# A minibinder on the surface of ribosomal protein bS16

The surface this binder covers on bacterial small ribosomal subunit protein bS16 has three main parts: a set of strands bearing tyrosines and arginines, the start of a helix, and a loop carrying proline and methionine. The 84-residue minibinder meets it mostly through its own fourth helix. All structures and binding effects here are computational estimates that only experiments could confirm.

Target sequence: MAVTLRLARHGQKKRPFYRIVAADKSCRRDGRFLEIVGTYNPMVDPADVTLKEDRVKHWIDRGATTSELVRSLIRKKIPGYLESIEEKRRSKIQLLRKKRKERAASR

Starting binder: SIKEEDAKLFKKVLKYLKENSPQFLKFLEKLEKNVEGDAEEVLKKWFFDFMESVRGKKLSFKRIVLSFYAYAEDTAYEEGYLNQ

The predicted pose of the binder on its target:
Amino acid sequence: MAVTLRLARHGQKKRPFYRIVAADKSCRRDGRFLEIVGTYNPMVDPADVTLKEDRVKHWIDRGATTSELVRSLIRKKIPGYLESIEEKRRSKIQLLRKKRKERAASR
Amino acid sequence: SIKEEDAKLFKKVLKYLKENSPQFLKFLEKLEKNVEGDAEEVLKKWFFDFMESVRGKKLSFKRIVLSFYAYAEDTAYEEGYLNQ
């Protein structure tokens, strides 16, 4: 199951207030999500952002992706975290590519 | 007219986001890959709908920019353009 952290409009169409949710990347549009991990209200100054930091980290540590806007919100509220995760993922990819080259060369 | 004014405002909002928001540029790239036409024309259509949803509220330019970006990302997911 592929999970993404994204905005979801809070239930009332007259209120442009957003939940930040962990959701399956499937094409379902019925509003189902796995967990609410924060809120975002861009209509006030300064914009109101909340994150359940432990829940955000839980999902991202397990490979969840983020929408581009949510990624920017996490970078602000949890400085350095996404950068460290992206570096760990980059290093793992380089290791796997090295192992594939070694296997190909030993054929 | 209101539509002409909103179109002029859209150009300003889009220019601001493209110049000042690297994450918006990445969002726009994904949208371009998944729409069957001009992604900016799709965003313009969504901007008209967004402006109707906030009509009557007194919003600064920065509030409009931030609120439209949130609206656009939510709408793109709802329409299935960002599901892989």

Each candidate is built on and compared with the reference, the best design so far, which is initially the starting binder.

## The target helix and the binder's tail

The first candidate is E73R/E79Q/N83S. Binder Glu73 hydrogen bonds to target Ser67 and the backbone of target Glu68 and Leu69. Binder Glu79 forms a salt bridge with target Arg29, and binder Asn83 grazes target Lys25 and Cys27. Predicted affinity is far lower than the reference's. The variant cannot be placed reliably on the target. Arginine plausibly suits the start of a helix less well than a carboxylate does, but the three substitutions cannot be separated here.

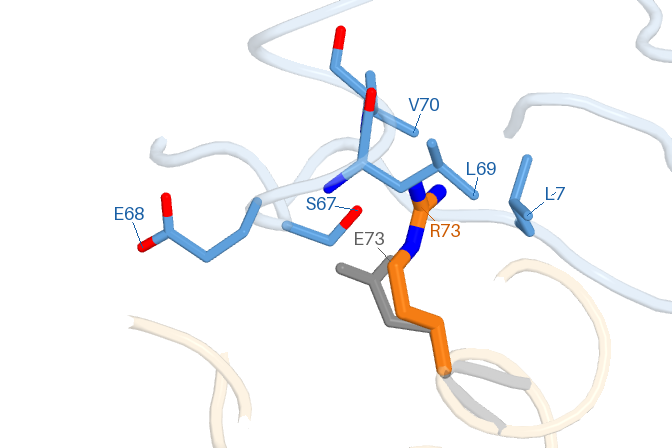
E73R, laid onto the earlier design's pose near target Ser67, Glu68 and Leu69, with the old side chain gray, the new one orange and target residues blue. Dashes in these pictures mark polar contacts in a single prediction; the description keeps to bonds found in a majority of the models.

F27M replaces a ring in the binder's second helix that rests against target Glu68. Set against the reference, its modelled binding is judged far worse. The methionine makes only glancing contact with that glutamate, suggesting that a flexible chain cannot supply the ring's broad packing surface.

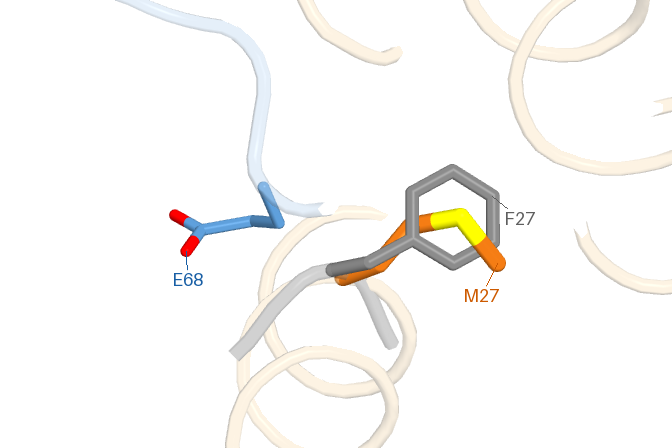
F27M beside target Glu68.

N83S alone shortens the binder tail residue that brushes target Lys25 and Cys27. This variant is expected to bind much more weakly. No dependable bound arrangement emerges, and such faint original contacts do not explain why. Since this substitution suffices for a large predicted loss, the first candidate's result cannot be pinned on E73R.

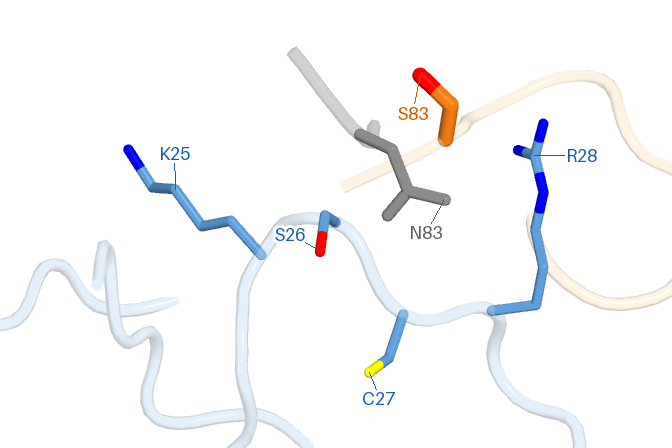
N83S with target Lys25, Ser26, Cys27 and Arg28.

E73D/N83D/Q84D shortens the binder carboxylate at the target helix and acidifies two tail positions, both lightly touching target Lys25. The computed verdict is a severely impaired binder. Its placement is uncertain. Aspartate may fall short of the target backbone, although losing binder Asn83 could also account for the result.

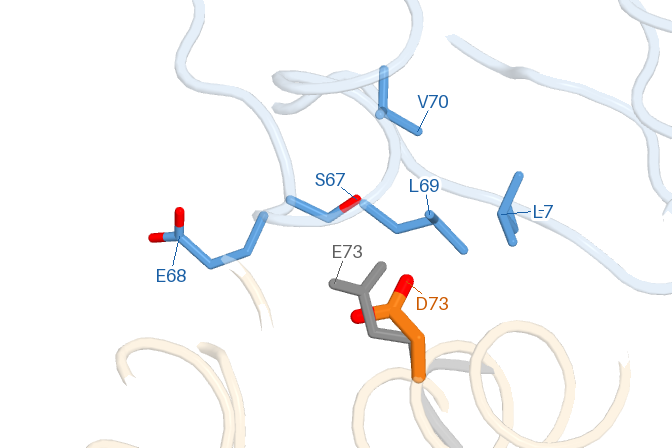
E73D, laid onto the earlier design's pose, near target Ser67, Glu68 and Leu69.

## The methionine loop and the strands

R63Q alters a binder arginine that hydrogen bonds to the backbone of target Pro42 and Val44, lies along target Met43 through Asp45, and forms a salt bridge with that aspartate. With this substitution, the prediction is improved binding. The glutamine makes a hydrogen bond to the backbone of target Met43, while binder Glu78 loses a backbone hydrogen bond with target Arg29. These sparser contacts do not explain the gain. R63Q is carried forward in the new reference.

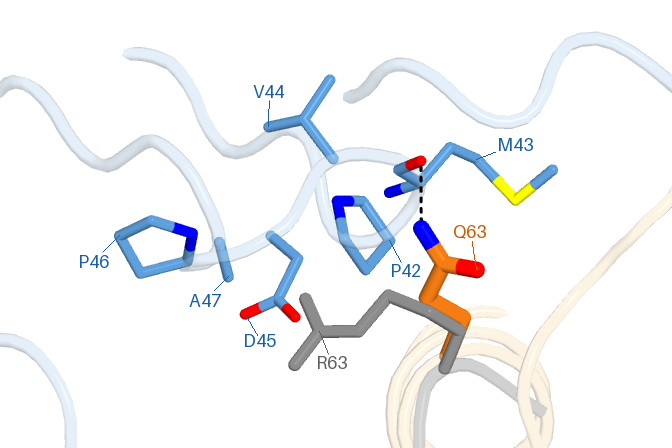
R63Q along the target loop from Pro42 to Ala47.

Q23Y/A70M/E78D changes binder Gln23, which lies against target Glu68 and Ser72; binder Ala70, against target Tyr18 and Tyr40; and binder Glu78, now paired with target Arg9, Lys13 and Arg29. Modelled target engagement is greatly reduced relative to the reference. The new contacts cannot be assigned with confidence. Methionine may crowd the tyrosines where alanine fits closely, though either accompanying substitution could contribute.

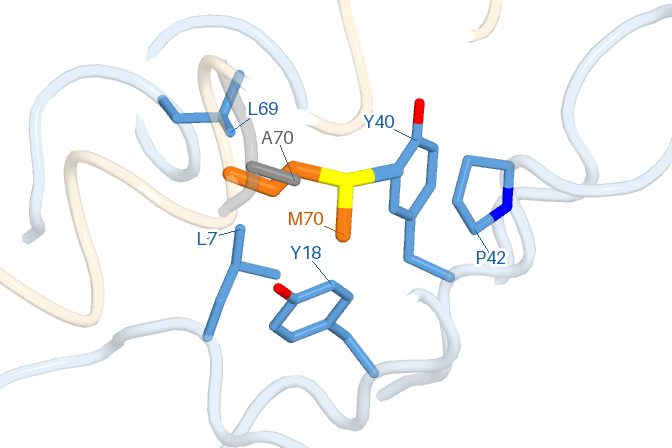
A70M among target Leu7, Tyr18, Tyr40, Pro42 and Leu69.

E79L removes a binder charge that has no lasting target partner in the current reference. Computed affinity is lower. The leucine only skims target Arg28. Perhaps it gives up a general attraction to this basic region while burying little of its nonpolar surface.

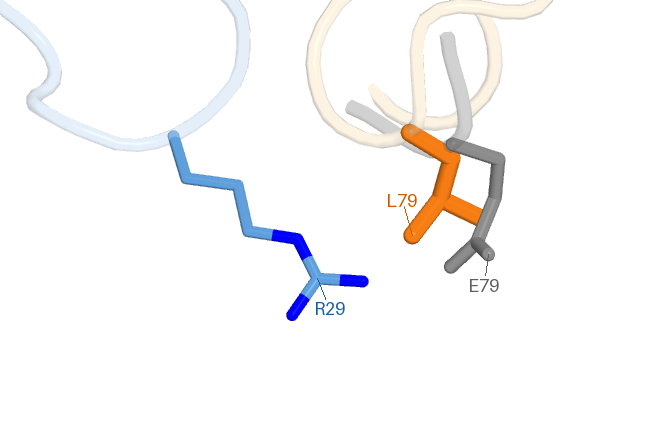
E79L near target Arg29.

Q23E/Q63R/D74V spans all three parts of the site. Binder Gln23 contacts target Glu68 and Ser72, binder Gln63 bonds to the backbone of target Met43, and binder Asp74 lies against target Arg9 and Tyr18, forming a salt bridge with the arginine. Compared with the reference, predicted binding is judged better, and this candidate becomes the reference.

Binder Glu23 keeps the same neighbours, and binder Arg63 recovers its original loop contacts. Binder Val74 gives up the salt bridge but reaches target Leu7 as well as Arg9 and Tyr18, while binder Glu78 gains packing against target Arg9. Nonpolar contact with the strands is a plausible source of the gain, but no candidate isolates D74V.

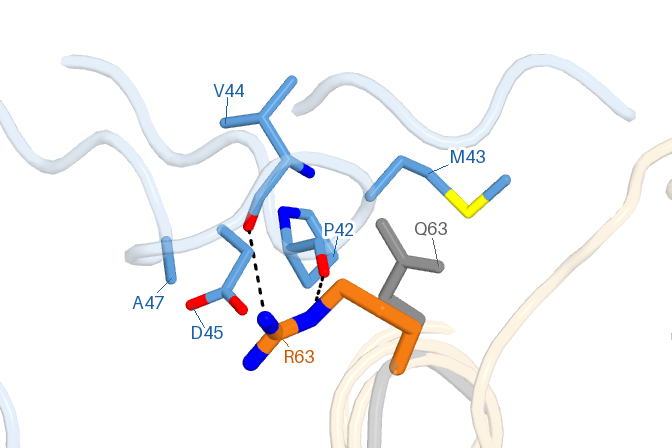
Q63R with target Pro42, Met43, Val44 and Asp45.

V54T/A70D/V74L changes binder Val54, at the edge of target Met43; binder Ala70, on target Tyr18 and Tyr40; and binder Val74, on target Leu7, Arg9 and Tyr18. The variant is predicted to bind far worse. No convincing complex is obtained. Burying aspartate against aromatic rings could be costly, and leucine may be too long for valine's place, but neither effect is tested alone.

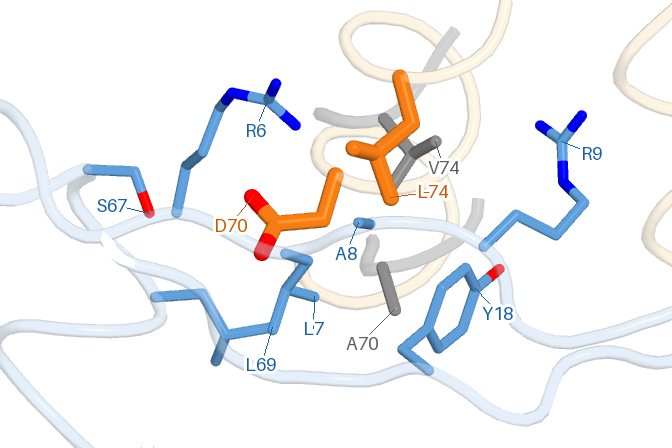
V74L and A70D facing target Leu7, Arg9, Tyr18 and Leu69.

## Along the binder's fourth helix and its surroundings

S67M enlarges a binder serine that sits against target Pro42. The modelled verdict is a roughly equivalent binder, so the reference stays. The methionine touches both target Pro42 and Met43. Binder Asn83 gains a hydrogen bond to the backbone of target Lys25, while binder Ser53 loses contact with target Lys14. There appears to be room here, with little reward for filling it.

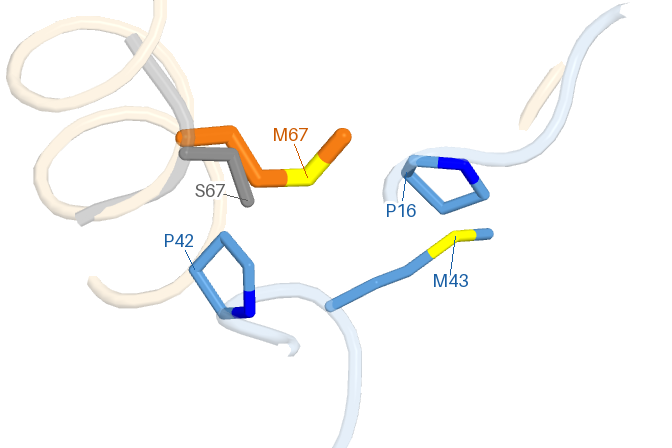
S67M near target Pro16, Pro42 and Met43.

Q84R puts a positive side chain at the binder's end, where glutamine just reaches target Lys25. With this substitution, essentially no change in binding is expected, and it is not kept. The arginine finds no stable partner, although binder Glu78 and Glu79 gain backbone hydrogen bonds with target Arg28. The terminal side chain probably contributes little.

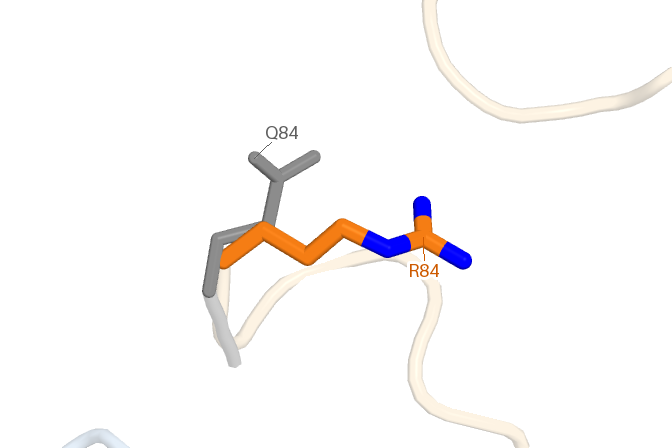
Q84R, with no target residue close enough to be drawn.

Y69A/E73Q/N83Q removes the binder ring lying on target Leu69, neutralizes binder Glu73 at the start of the target helix, and lengthens binder Asn83, which now grazes target Lys25, Cys27 and Arg28. Predicted engagement falls far below the reference's.

The alanine has no consistent target contact, and binder Gln73 retains only the hydrogen bond to the backbone of target Leu69. Binder Gln83 settles against target Arg28 and binder Tyr77 gains a hydrogen bond to target Arg6, while binder Lys57 leaves target Met43. A looser hold on the target helix is a reasonable explanation, but the sensitive tail asparagine changes too.

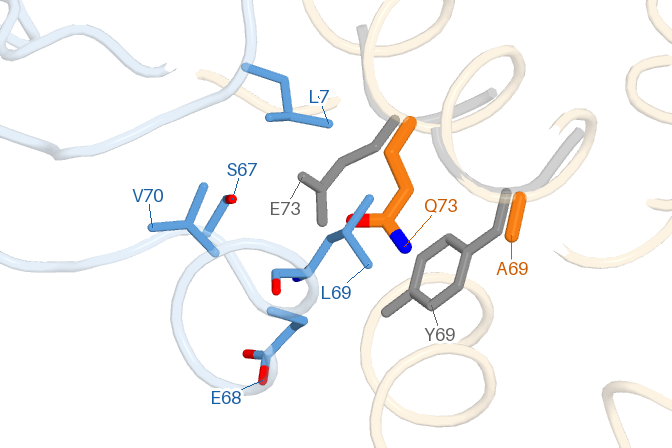
E73Q and Y69A beside target Ser67, Glu68 and Leu69.

S53W/S67V/E79Q changes binder Ser53, against target Lys14; binder Ser67, against target Pro42; and the unpartnered binder Glu79. Computed affinity is similar to that of the reference, which is retained. The tryptophan spreads over target Lys14, Pro16 and Met43, the valine meets target Pro16, Pro42 and Met43, and the glutamine remains free. Packing is lost between binder Lys57 and target Met43, and between binder Arg63 and target Val44, so gains and losses may cancel.

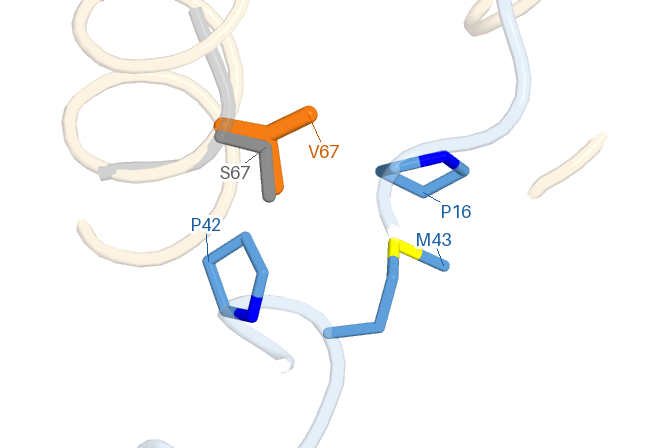
S67V with target Pro16, Pro42 and Met43.

Y69F removes the hydroxyl from the binder ring that covers target Leu69. Weighed against the reference, its predicted binding is judged about equal, and it is not carried forward. Phenylalanine preserves the packing, suggesting that the hydroxyl is dispensable. Elsewhere, binder Glu78 approaches the like charge of target Asp30, and binder Asn83 bonds to the backbone of target Lys25.

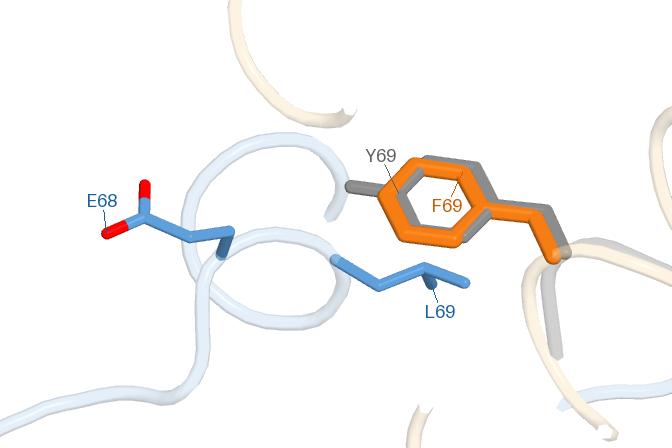
Y69F next to target Glu68 and Leu69.

T75A replaces a binder threonine that hydrogen bonds to target Arg9. The variant is expected to bind about equally well, leaving the reference in place. Alanine scarcely reaches the arginine. The lost bond seems to be worth little, perhaps because water can satisfy the same group.

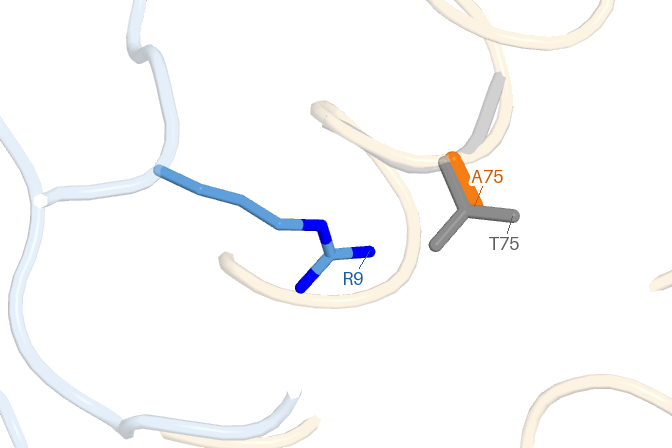
T75A beside target Arg9.

L66D introduces a charge where a binder leucine lightly touches target Tyr40, Pro42 and Ala47. The predicted verdict is a comparable binder, and the reference is unchanged. The aspartate stays marginal to target Tyr40 and Pro42. Binder Ser67 gains a hydrogen bond to the backbone of target Pro42, while binder Arg63 loses its salt bridge with target Asp45. This position is probably peripheral enough to accommodate a charge.

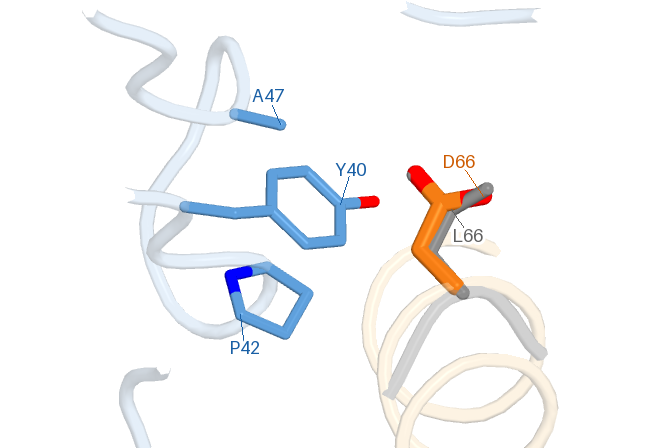
L66D near target Tyr40, Pro42 and Ala47.

## What bS16 asks of a binder

The best design overall is the Q23E/Q63R/D74V candidate. Because Q63R reverses the earlier R63Q, it differs from the start only by Q23E/D74V. It is predicted to bind far better than the starting binder, with a confidently modelled interface.

Final binder: SIKEEDAKLFKKVLKYLKENSPEFLKFLEKLEKNVEGDAEEVLKKWFFDFMESVRGKKLSFKRIVLSFYAYAEVTAYEEGYLNQ

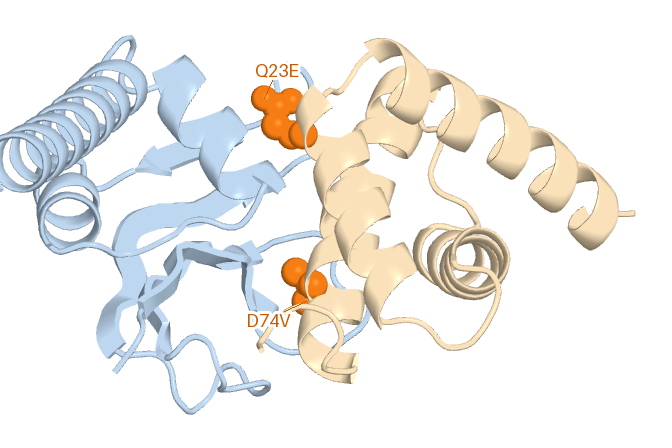
The whole final complex, with the target pale blue, the binder pale orange and the side chains of Q23E/D74V as orange spheres.

Over the target strands, the predictions favor compact nonpolar side chains: binder Ala70 against target Tyr18 and Tyr40, and binder Val74 against target Leu7, Arg9 and Tyr18. Around them, binder Tyr77 rests on target Arg6 and binder Glu78 pairs with target Arg9. At the target helix, they favor aromatic rings at binder positions 27 and 69, with binder Glu73 reaching the backbone and binder Glu23 alongside target Glu68 and Ser72. The evidence for binder positions 23, 70, 73, 74 and 78, and for needing a ring at 69, comes only from combined substitutions, and binder Tyr77 is never varied.

The target's methionine loop appears more permissive. Binder position 63 can use arginine or glutamine to bond to its backbone, and extra bulk at binder positions 53 and 67 brings no clear predicted benefit.

The predictions argue against methionine at binder position 27 and leucine at 79, and for keeping binder Asn83 despite its slight contacts. More tentatively, they discourage bulk or charge at binder position 70, and shortening, neutralizing or reversing the charge of binder Glu73.